Mutating a minibinder against a Halococcus polyketide cyclase/dehydrase

Target, the Halococcus polyketide cyclase/dehydrase: MDFEYRVRVAAPATDVFSFVADPRNDRQWKDRVVAVDEFDGGMAVGARWTRVVRTAGGRSENVEECTRYEAPTTFGYRTVVGRTPVEVTYTLATCDGETVVIYTGSMAFRGRMRVLAPFVRGRIERGIGSSVDRLVERFEPTTADRTDAAVSSEPAV

Starting binder, 90 residues: MSKKLKEELKEFEKWLEEEIKDLPEEDKKYVRKMAFRMGEDLSSDDFDPEKVENTQFGTEKFKSLSPSSRKFLLDFLELEVEWVDNYEPY

In silico complex, binder last:
């Protein structure tokens, strides 16, 4: 099951990348993430961390591994221990002082769970959409900041 | 309906017919209906397997099913629970 989202974030690519490429931030924006353990902050290809996820029956733990790390443009990871493994890539580009984020991912169904796909597709998509919305909101100017930006919006050139 | 969703529904229906083929014929209509209902319940963000057990599996109709028909529906709920307990965020 594959997904792609394209969004504009009101921040420089370096700021957006530093946030999304640090899995310790996942609880601030990713659906159902409650903790990240066993990560020392040294992100590189092959780095691993344990993601703790809230579920209907309690909590689950999954081990993720970095597959791509090219600051400030590309971060990717995949599940190396987990029952519904995912593979995710973030690609960032600068546009007019803001960042366009291309968020792509896939989820593999293990064995007989594949038959659930038609029932869970919408639920997965809503979770991704909620996470993307929180990422955008994280970097939105406040009302005070937007007012300051509007006052300073005279044509520069 | 998306092309991917149509294909996934066809795979589910094909799997369901194979799984229930040896159940008593008089049970099959209800078992099909219940399996799709349980899938619809799973599609909701507030899916509650205890609610399914206490309401849908507590009915006189469910209790009147053959042991093999009830086992299929209980096993299907277990599969749904396994997914929701292990589903990772992107």

The site has two parts. A helical stretch of the target presents hydrophobic M113, V115, L116, P118, F119 and V120 among arginines R112, R121, R123 and R126, and meets binder helices 1, 2 and 5. The binder's C-terminal tail runs past target R32 and R51 into a pocket lined by target F3, V86, M107, I124 and I128.

All structures and outcomes here are computed predictions, assessed at the interface, and none is a measurement. Each mutant is made from, and compared with, the parent sequence, meaning the best design so far.

1. Q: Binder S43 makes a backbone hydrogen bond to target R126, and binder W83 rests against target M113, L116, V120, R123 and I124. How does S43W+W83E affect the thermodynamic favourability of binding? A: It is predicted to fall sharply. Binder E83 pairs with target R83 and R112 but lets go of V120 and I124, while binder W43 settles against target V120 and binder L42 loses its packing. Salt bridges seem a poor exchange for this hydrophobic cluster.

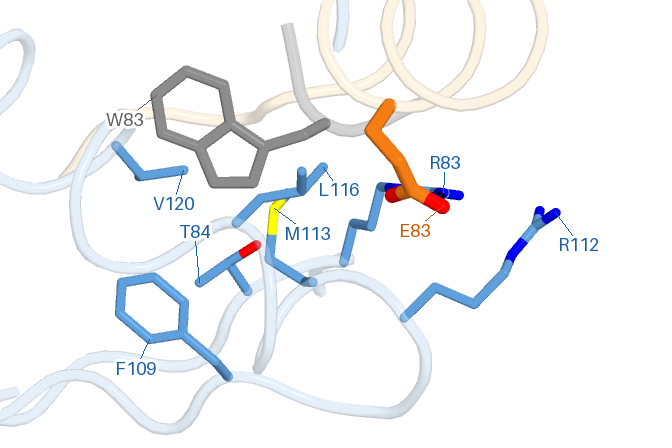
W83E, with the old side chain in gray, the new in orange, and target residues including R83, R112 and M113 in blue. Throughout, dashed lines are the polar contacts of just the one model drawn; the discussion ignores those that don't recur across predictions.

2. Q: Binder F12 touches target V115 and F119, and binder D45 forms a salt bridge with target R126. Does F12Q+D45N impair binding? A: Yes, modelled binding is severely impaired. Binder Q12 lies against target A117 and P118 instead, other helix 1 contacts shift, and neutral N45 only grazes target R126. Losing an aromatic anchor and losing a charge pair could both contribute.

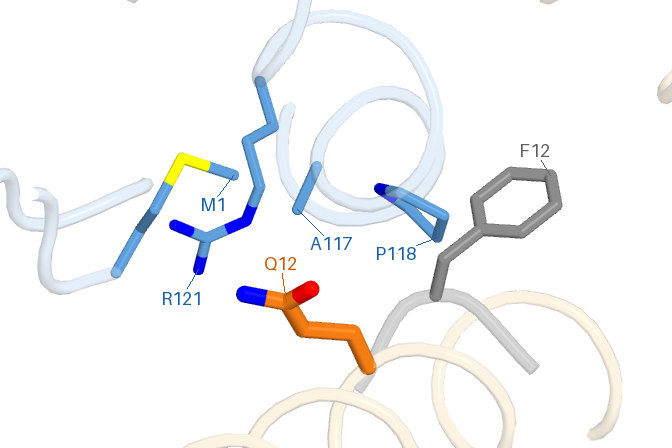
F12Q near target A117, P118 and R121, with the old binder laid onto the new pose.

3. Q: Binder E8 pairs with target R121. Binder E88 pairs with target R51 and contacts N62, T79 and V86. True or false: with E8D+E88G, the binder no longer binds as well as the parent sequence. A: True, it is expected to bind less well. Binder D8 keeps the same partners, whereas G88 retains only a backbone hydrogen bond to target T84. The missing side chain at 88 is the likelier cause.

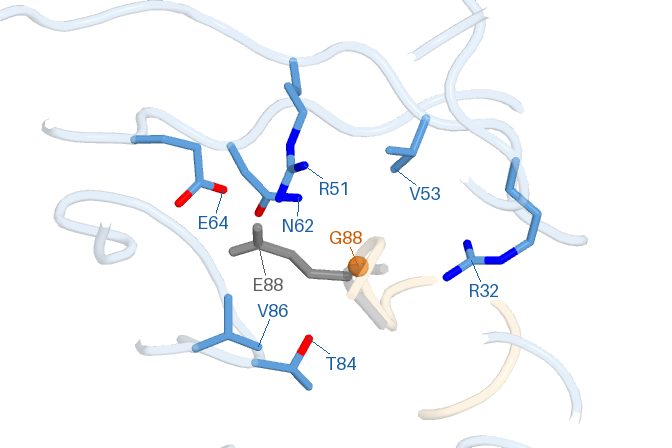
E88G beside target R51, N62, T84 and V86.

4. Q: Binder E8 and E88 again start out paired with target R121 and R51. Would the binder bind better or worse after E8G+E88R? A: Worse, by prediction. Binder G8 hardly reaches target P118. Binder R88 still lies along target N62, T79 and V86 and finds new hydrogen bonds, but these apparently cannot make up for the lost salt bridges.

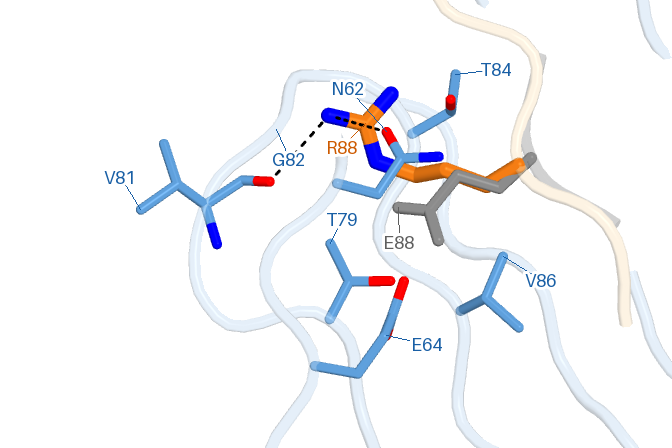
E88R among target N62, E64, T79 and V81.

5. Q: Binder L42 sits on target L116 and V120, and binder D85 hydrogen-bonds to the backbone of target G57. Is L42K+D85S affinity-enhancing, affinity-reducing or affinity-neutral? A: Strongly affinity-reducing, as computed. Binder K42 has no lasting target contact, and S85 makes a backbone hydrogen bond to target T55. A charge probably suits the leucine's greasy patch badly, though the change at 85 may add to the cost.

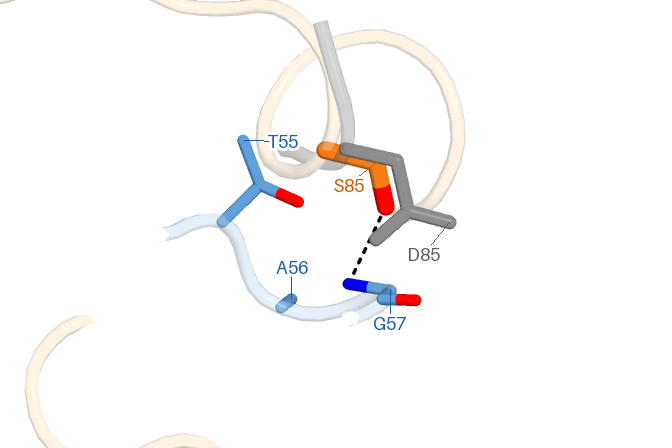
D85S next to target T55, A56 and G57.

6. Q: Binder L42 covers target L116 and V120, while binder Y90 fills the pocket around target F3, V86, M107 and I124. What does L42E+Y90W do to the favourability of binding? A: The predicted favourability drops steeply. Binder E42 keeps only its backbone bond to target R123. Binder W90 touches target Y103, G127 and I128 but misses most of the pocket. Tryptophan may be too bulky, and the leucine's packing is gone as well.

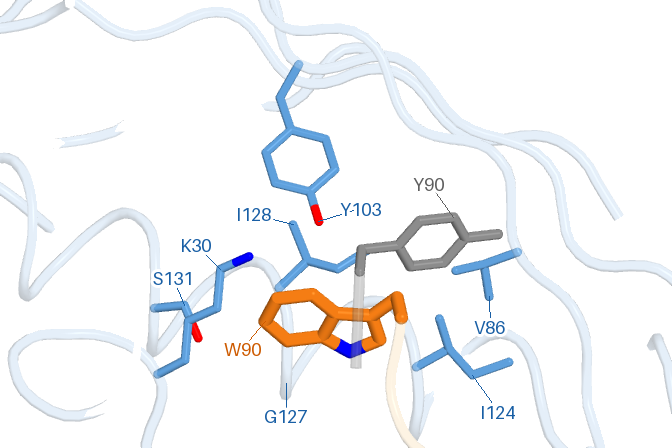
Y90W with target Y103, I124, G127 and I128.

7. Q: Binder E82 pairs with target R83 and touches M113, and binder Y90 both packs and hydrogen-bonds in the pocket. Does E82W+Y90I impair binding? A: No, predicted binding is about the same, and the parent sequence stays. Binder W82 keeps target M113 without the salt bridge, and binder I90 reaches target F3, V86, M107 and I128. The pocket seems to accept a smaller hydrophobic residue, unless the mutations offset each other.

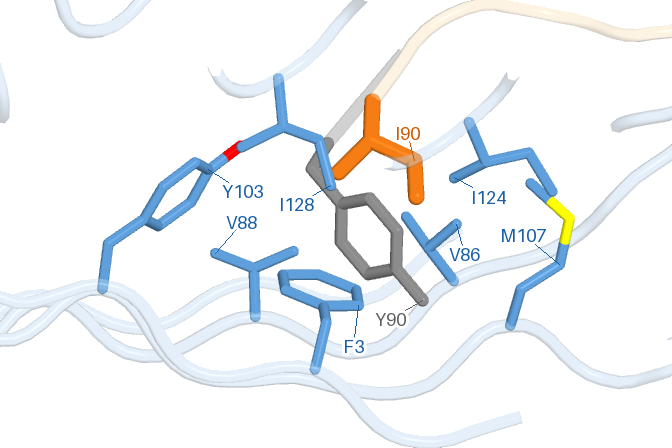
Y90I among target F3, V86, M107 and I128.

8. Q: Binder F12 lies against target V115 and F119, while binder E80 only brushes target L116. True or false: F12Y+E80D binds less well than the parent sequence. A: True, and by a wide predicted margin. Binder Y12 holds target F119 but loses V115, and binder D80 remains marginal. A hydroxyl may be unwelcome on this nonpolar surface, but the contacts do not explain so large a drop.

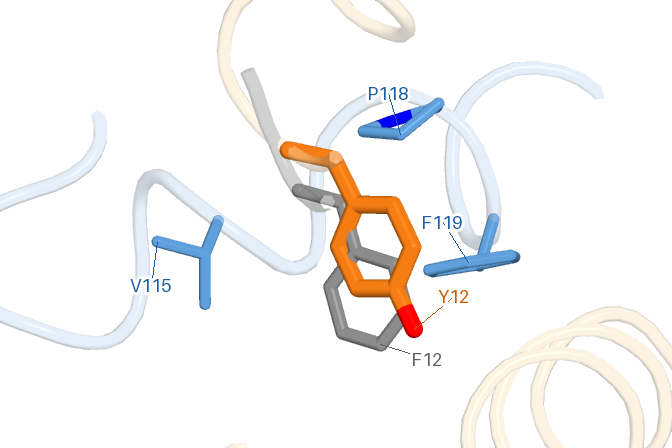
F12Y beside target V115, P118 and F119.

9. Q: Binder F36 touches target F119, and binder S44 makes a backbone hydrogen bond to target R123. Would binding be better or worse after F36A+S44V? A: Worse, according to the prediction. Binder V44 preserves the backbone bond, while A36 scarcely reaches target F119. Lost aromatic packing is a plausible cause, although a branched valine could also strain the loop.

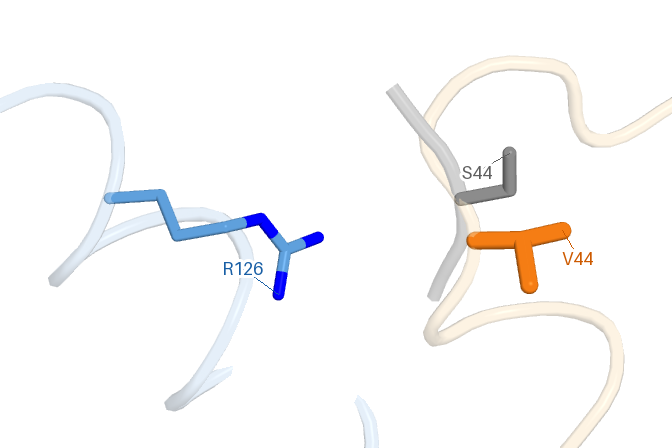
S44V with target R126.

10. Q: Binder W15 rests on target V115, and binder Y90 occupies the pocket, hydrogen-bonding to the backbone of target M107. Is W15Y+Y90F affinity-enhancing, affinity-reducing or affinity-neutral? A: It is predicted to be affinity-enhancing, and both mutations enter the parent sequence. Binder Y15 still touches target V115. Binder F90 keeps all the tyrosine's packing but drops the hydrogen bonds to target M107 and Y77. Burying a hydroxyl may cost more than it returns, though either mutation could supply the gain.

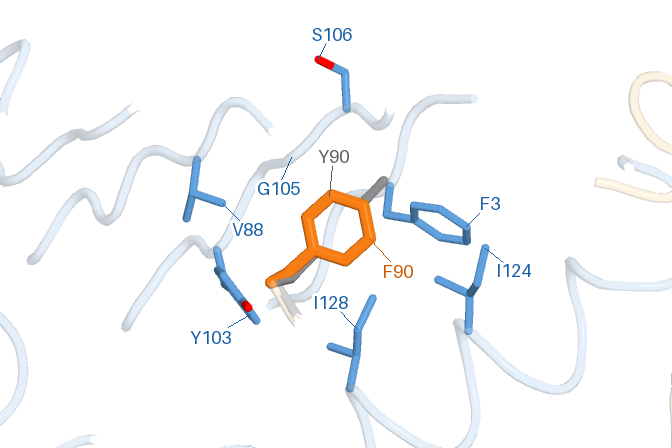
Y90F surrounded by target F3, V88, Y103, I124 and I128.

11. Q: Binder L5 contacts target P118, and binder L79 contacts target R112, M113 and L116. How does the favourability of binding respond to L5V+L79S? A: It goes down in the model. Binder V5 and S79 only skim those partners. Both side chains are probably too short to reach well, and serine also puts a polar group by a hydrophobic surface.

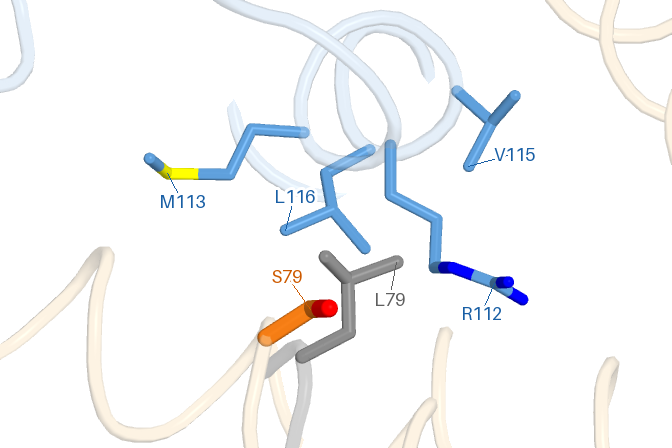
L79S facing target R112, M113 and L116.

12. Q: Binder Y87 now touches target R32, T84 and M107, and binder E88 pairs with target R51. Does Y87E+E88D impair binding? A: No, it improves predicted binding, and both mutations are carried forward. Binder E87 stays against target R32 and adds a salt bridge to R123. Binder D88 keeps its bridge to target R51 and hydrogen-bonds to N62. Engaging another arginine without giving up the first likely helps.

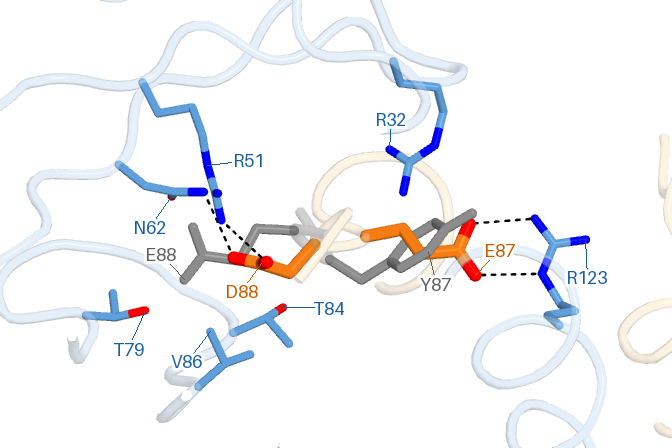
Y87E+E88D with target R32, R51, N62 and R123.

13. Q: Binder F12 packs against target V115 and F119, and binder S44 has a backbone bond to target R123. True or false: F12G+S44E no longer binds as well as the parent sequence. A: True, its computed binding is weaker. Binder E44 keeps the backbone bond, but G12 makes almost no contact, and binder L5 and Y15 lose their usual partners. The phenylalanine ring appears to help seat helix 1, and glycine may also loosen the helix itself.

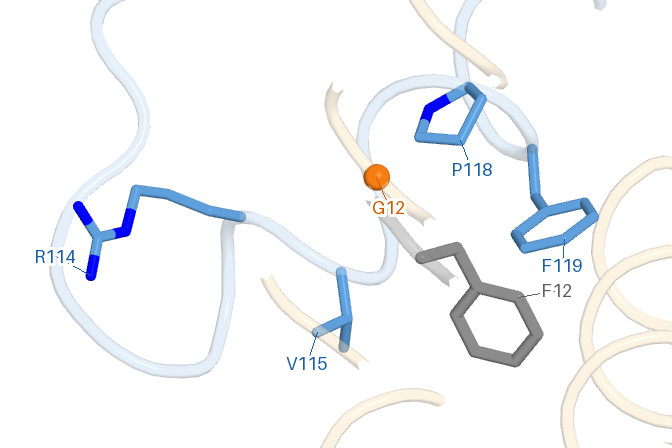
F12G near target R114, V115, P118 and F119.

14. Q: Binder E11 has no stable target contact, while binder E87 touches target R32 and pairs with R123. Would the binder bind better or worse after E11A+E87Y? A: Much worse, the prediction suggests. Binder A11 remains off the interface, and Y87 lies against target R32, M107 and I124 without the salt bridge. This points to the value of an acid at 87, although an indirect effect of E11A is not excluded.

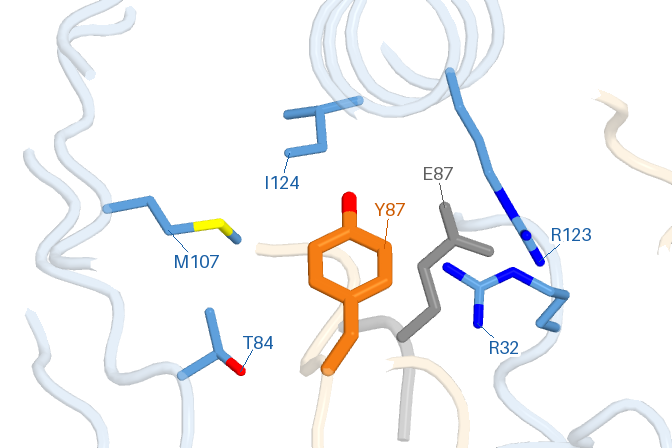
E87Y among target R32, M107, R123 and I124.

15. Q: Binder K4 only grazes target D2 and R121. Binder S43 touches target F119 and makes a backbone bond to R126. Is K4P+S43D affinity-enhancing, affinity-reducing or affinity-neutral? A: Roughly affinity-neutral as modelled, so the parent sequence is kept. Binder D43 adds a salt bridge to target R126 and a backbone bond with F119, while binder P4 stays peripheral. The new bridge may add little because binder D45 already serves that arginine, or the helical proline may cancel a gain.

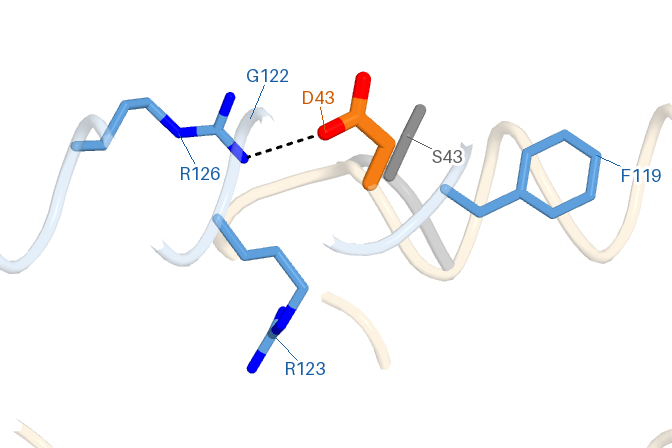
S43D beside target F119, R123 and R126.

16. Q: Binder D45 pairs with target R126, and binder D85 hydrogen-bonds to target T55 and G57. How is the favourability of binding affected by D45Y+D85L? A: It is expected to fall a long way. Binder Y45 merely leans on target R126, and binder L85 meets the target's T55–G57 loop through packing and backbone bonds. Binder L42 also loses target R123. As with D45N, the broken salt bridge is a likely contributor.

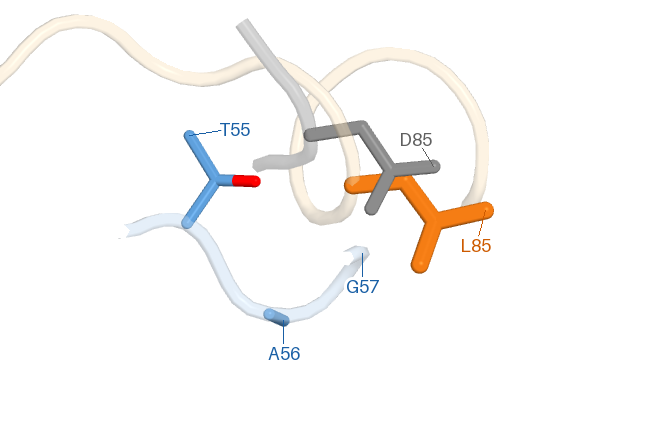
D85L against target T55, A56 and G57.

17. Q: Binder E8 touches target A117 and P118 and pairs with R121, while binder L79 rests on target R112, M113 and L116. Does E8P+L79V impair binding? A: Yes, predicted binding is impaired. Binder V79 keeps the same partners, but P8 retains only target P118. Proline removes the salt bridge and may distort helix 1, making it the likelier culprit.

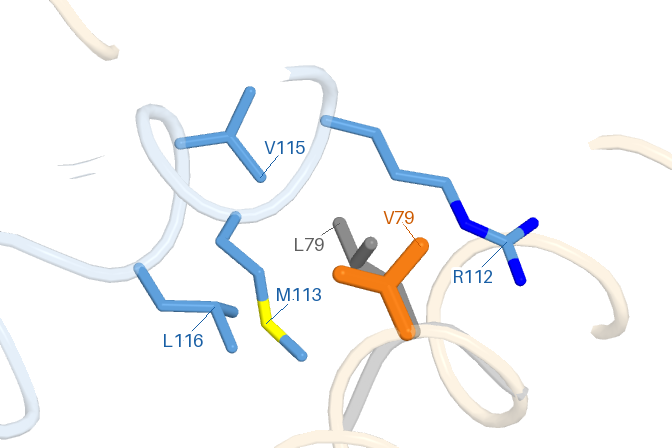
L79V next to target R112, M113 and L116.

18. Q: Binder L42 now contacts target L116, F119, V120 and R123, and binder D88 pairs with target R51 while lying near the like-charged target E64. True or false: L42S+D88N binds less well than the parent sequence. A: True, binding is predicted to weaken. Binder S42 nearly loses touch with the target. Binder N88 hydrogen-bonds to target R51, N62, E64 and T79, which apparently does not repay the lost packing and charge pairing.

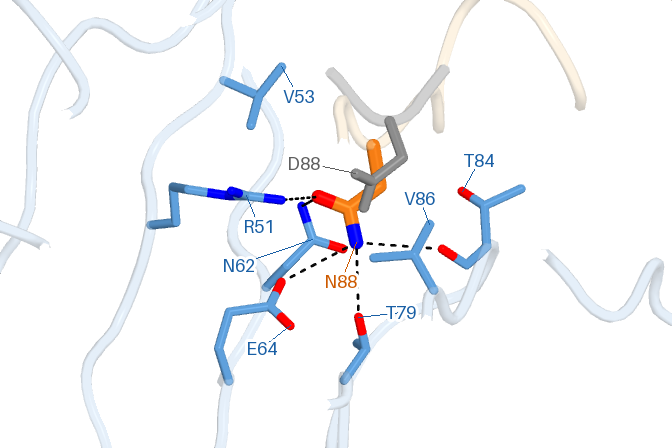
D88N among target R51, N62, E64 and T79.

The best design overall is mutant 12, which carries W15Y+Y87E+E88D+Y90F relative to the start: MSKKLKEELKEFEKYLEEEIKDLPEEDKKYVRKMAFRMGEDLSSDDFDPEKVENTQFGTEKFKSLSPSSRKFLLDFLELEVEWVDNEDPF

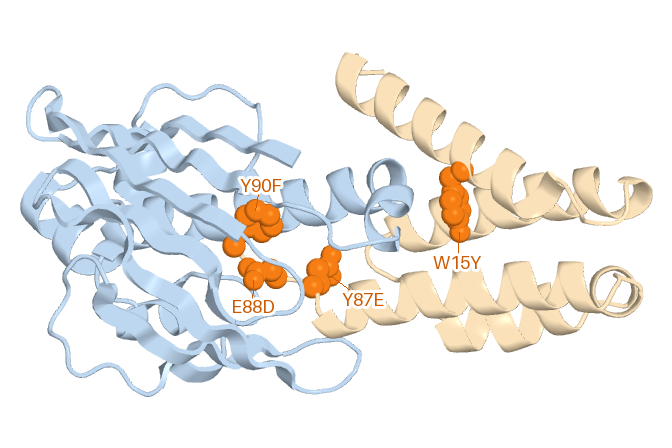
The final complex, with the target in pale blue, the binder in pale orange and side chains that differ from the start as orange spheres.

Against this target, the predictions favour close hydrophobic packing bordered by acids that meet its arginines. Because the mutations come in pairs, the preferences at single positions are inferences. On the target's helical stretch, the favoured binder residues are F12 against target V115 and F119, L42 against target L116 and V120, and L79 and W83 around target M113. In the pocket, they favour phenylalanine at binder position 90, with isoleucine apparently tolerated.

Acids are favoured at binder positions 8, 45, 87 and 88, facing target R121, R126, R123 and R51 respectively, and binder D85 is best kept beside target G57. The predictions argue against removing those charges, putting polar or tiny side chains at the hydrophobic anchors, or placing tryptophan at 90. An added salt bridge looks most useful when it reaches an unpaired arginine and leaves those anchors in place.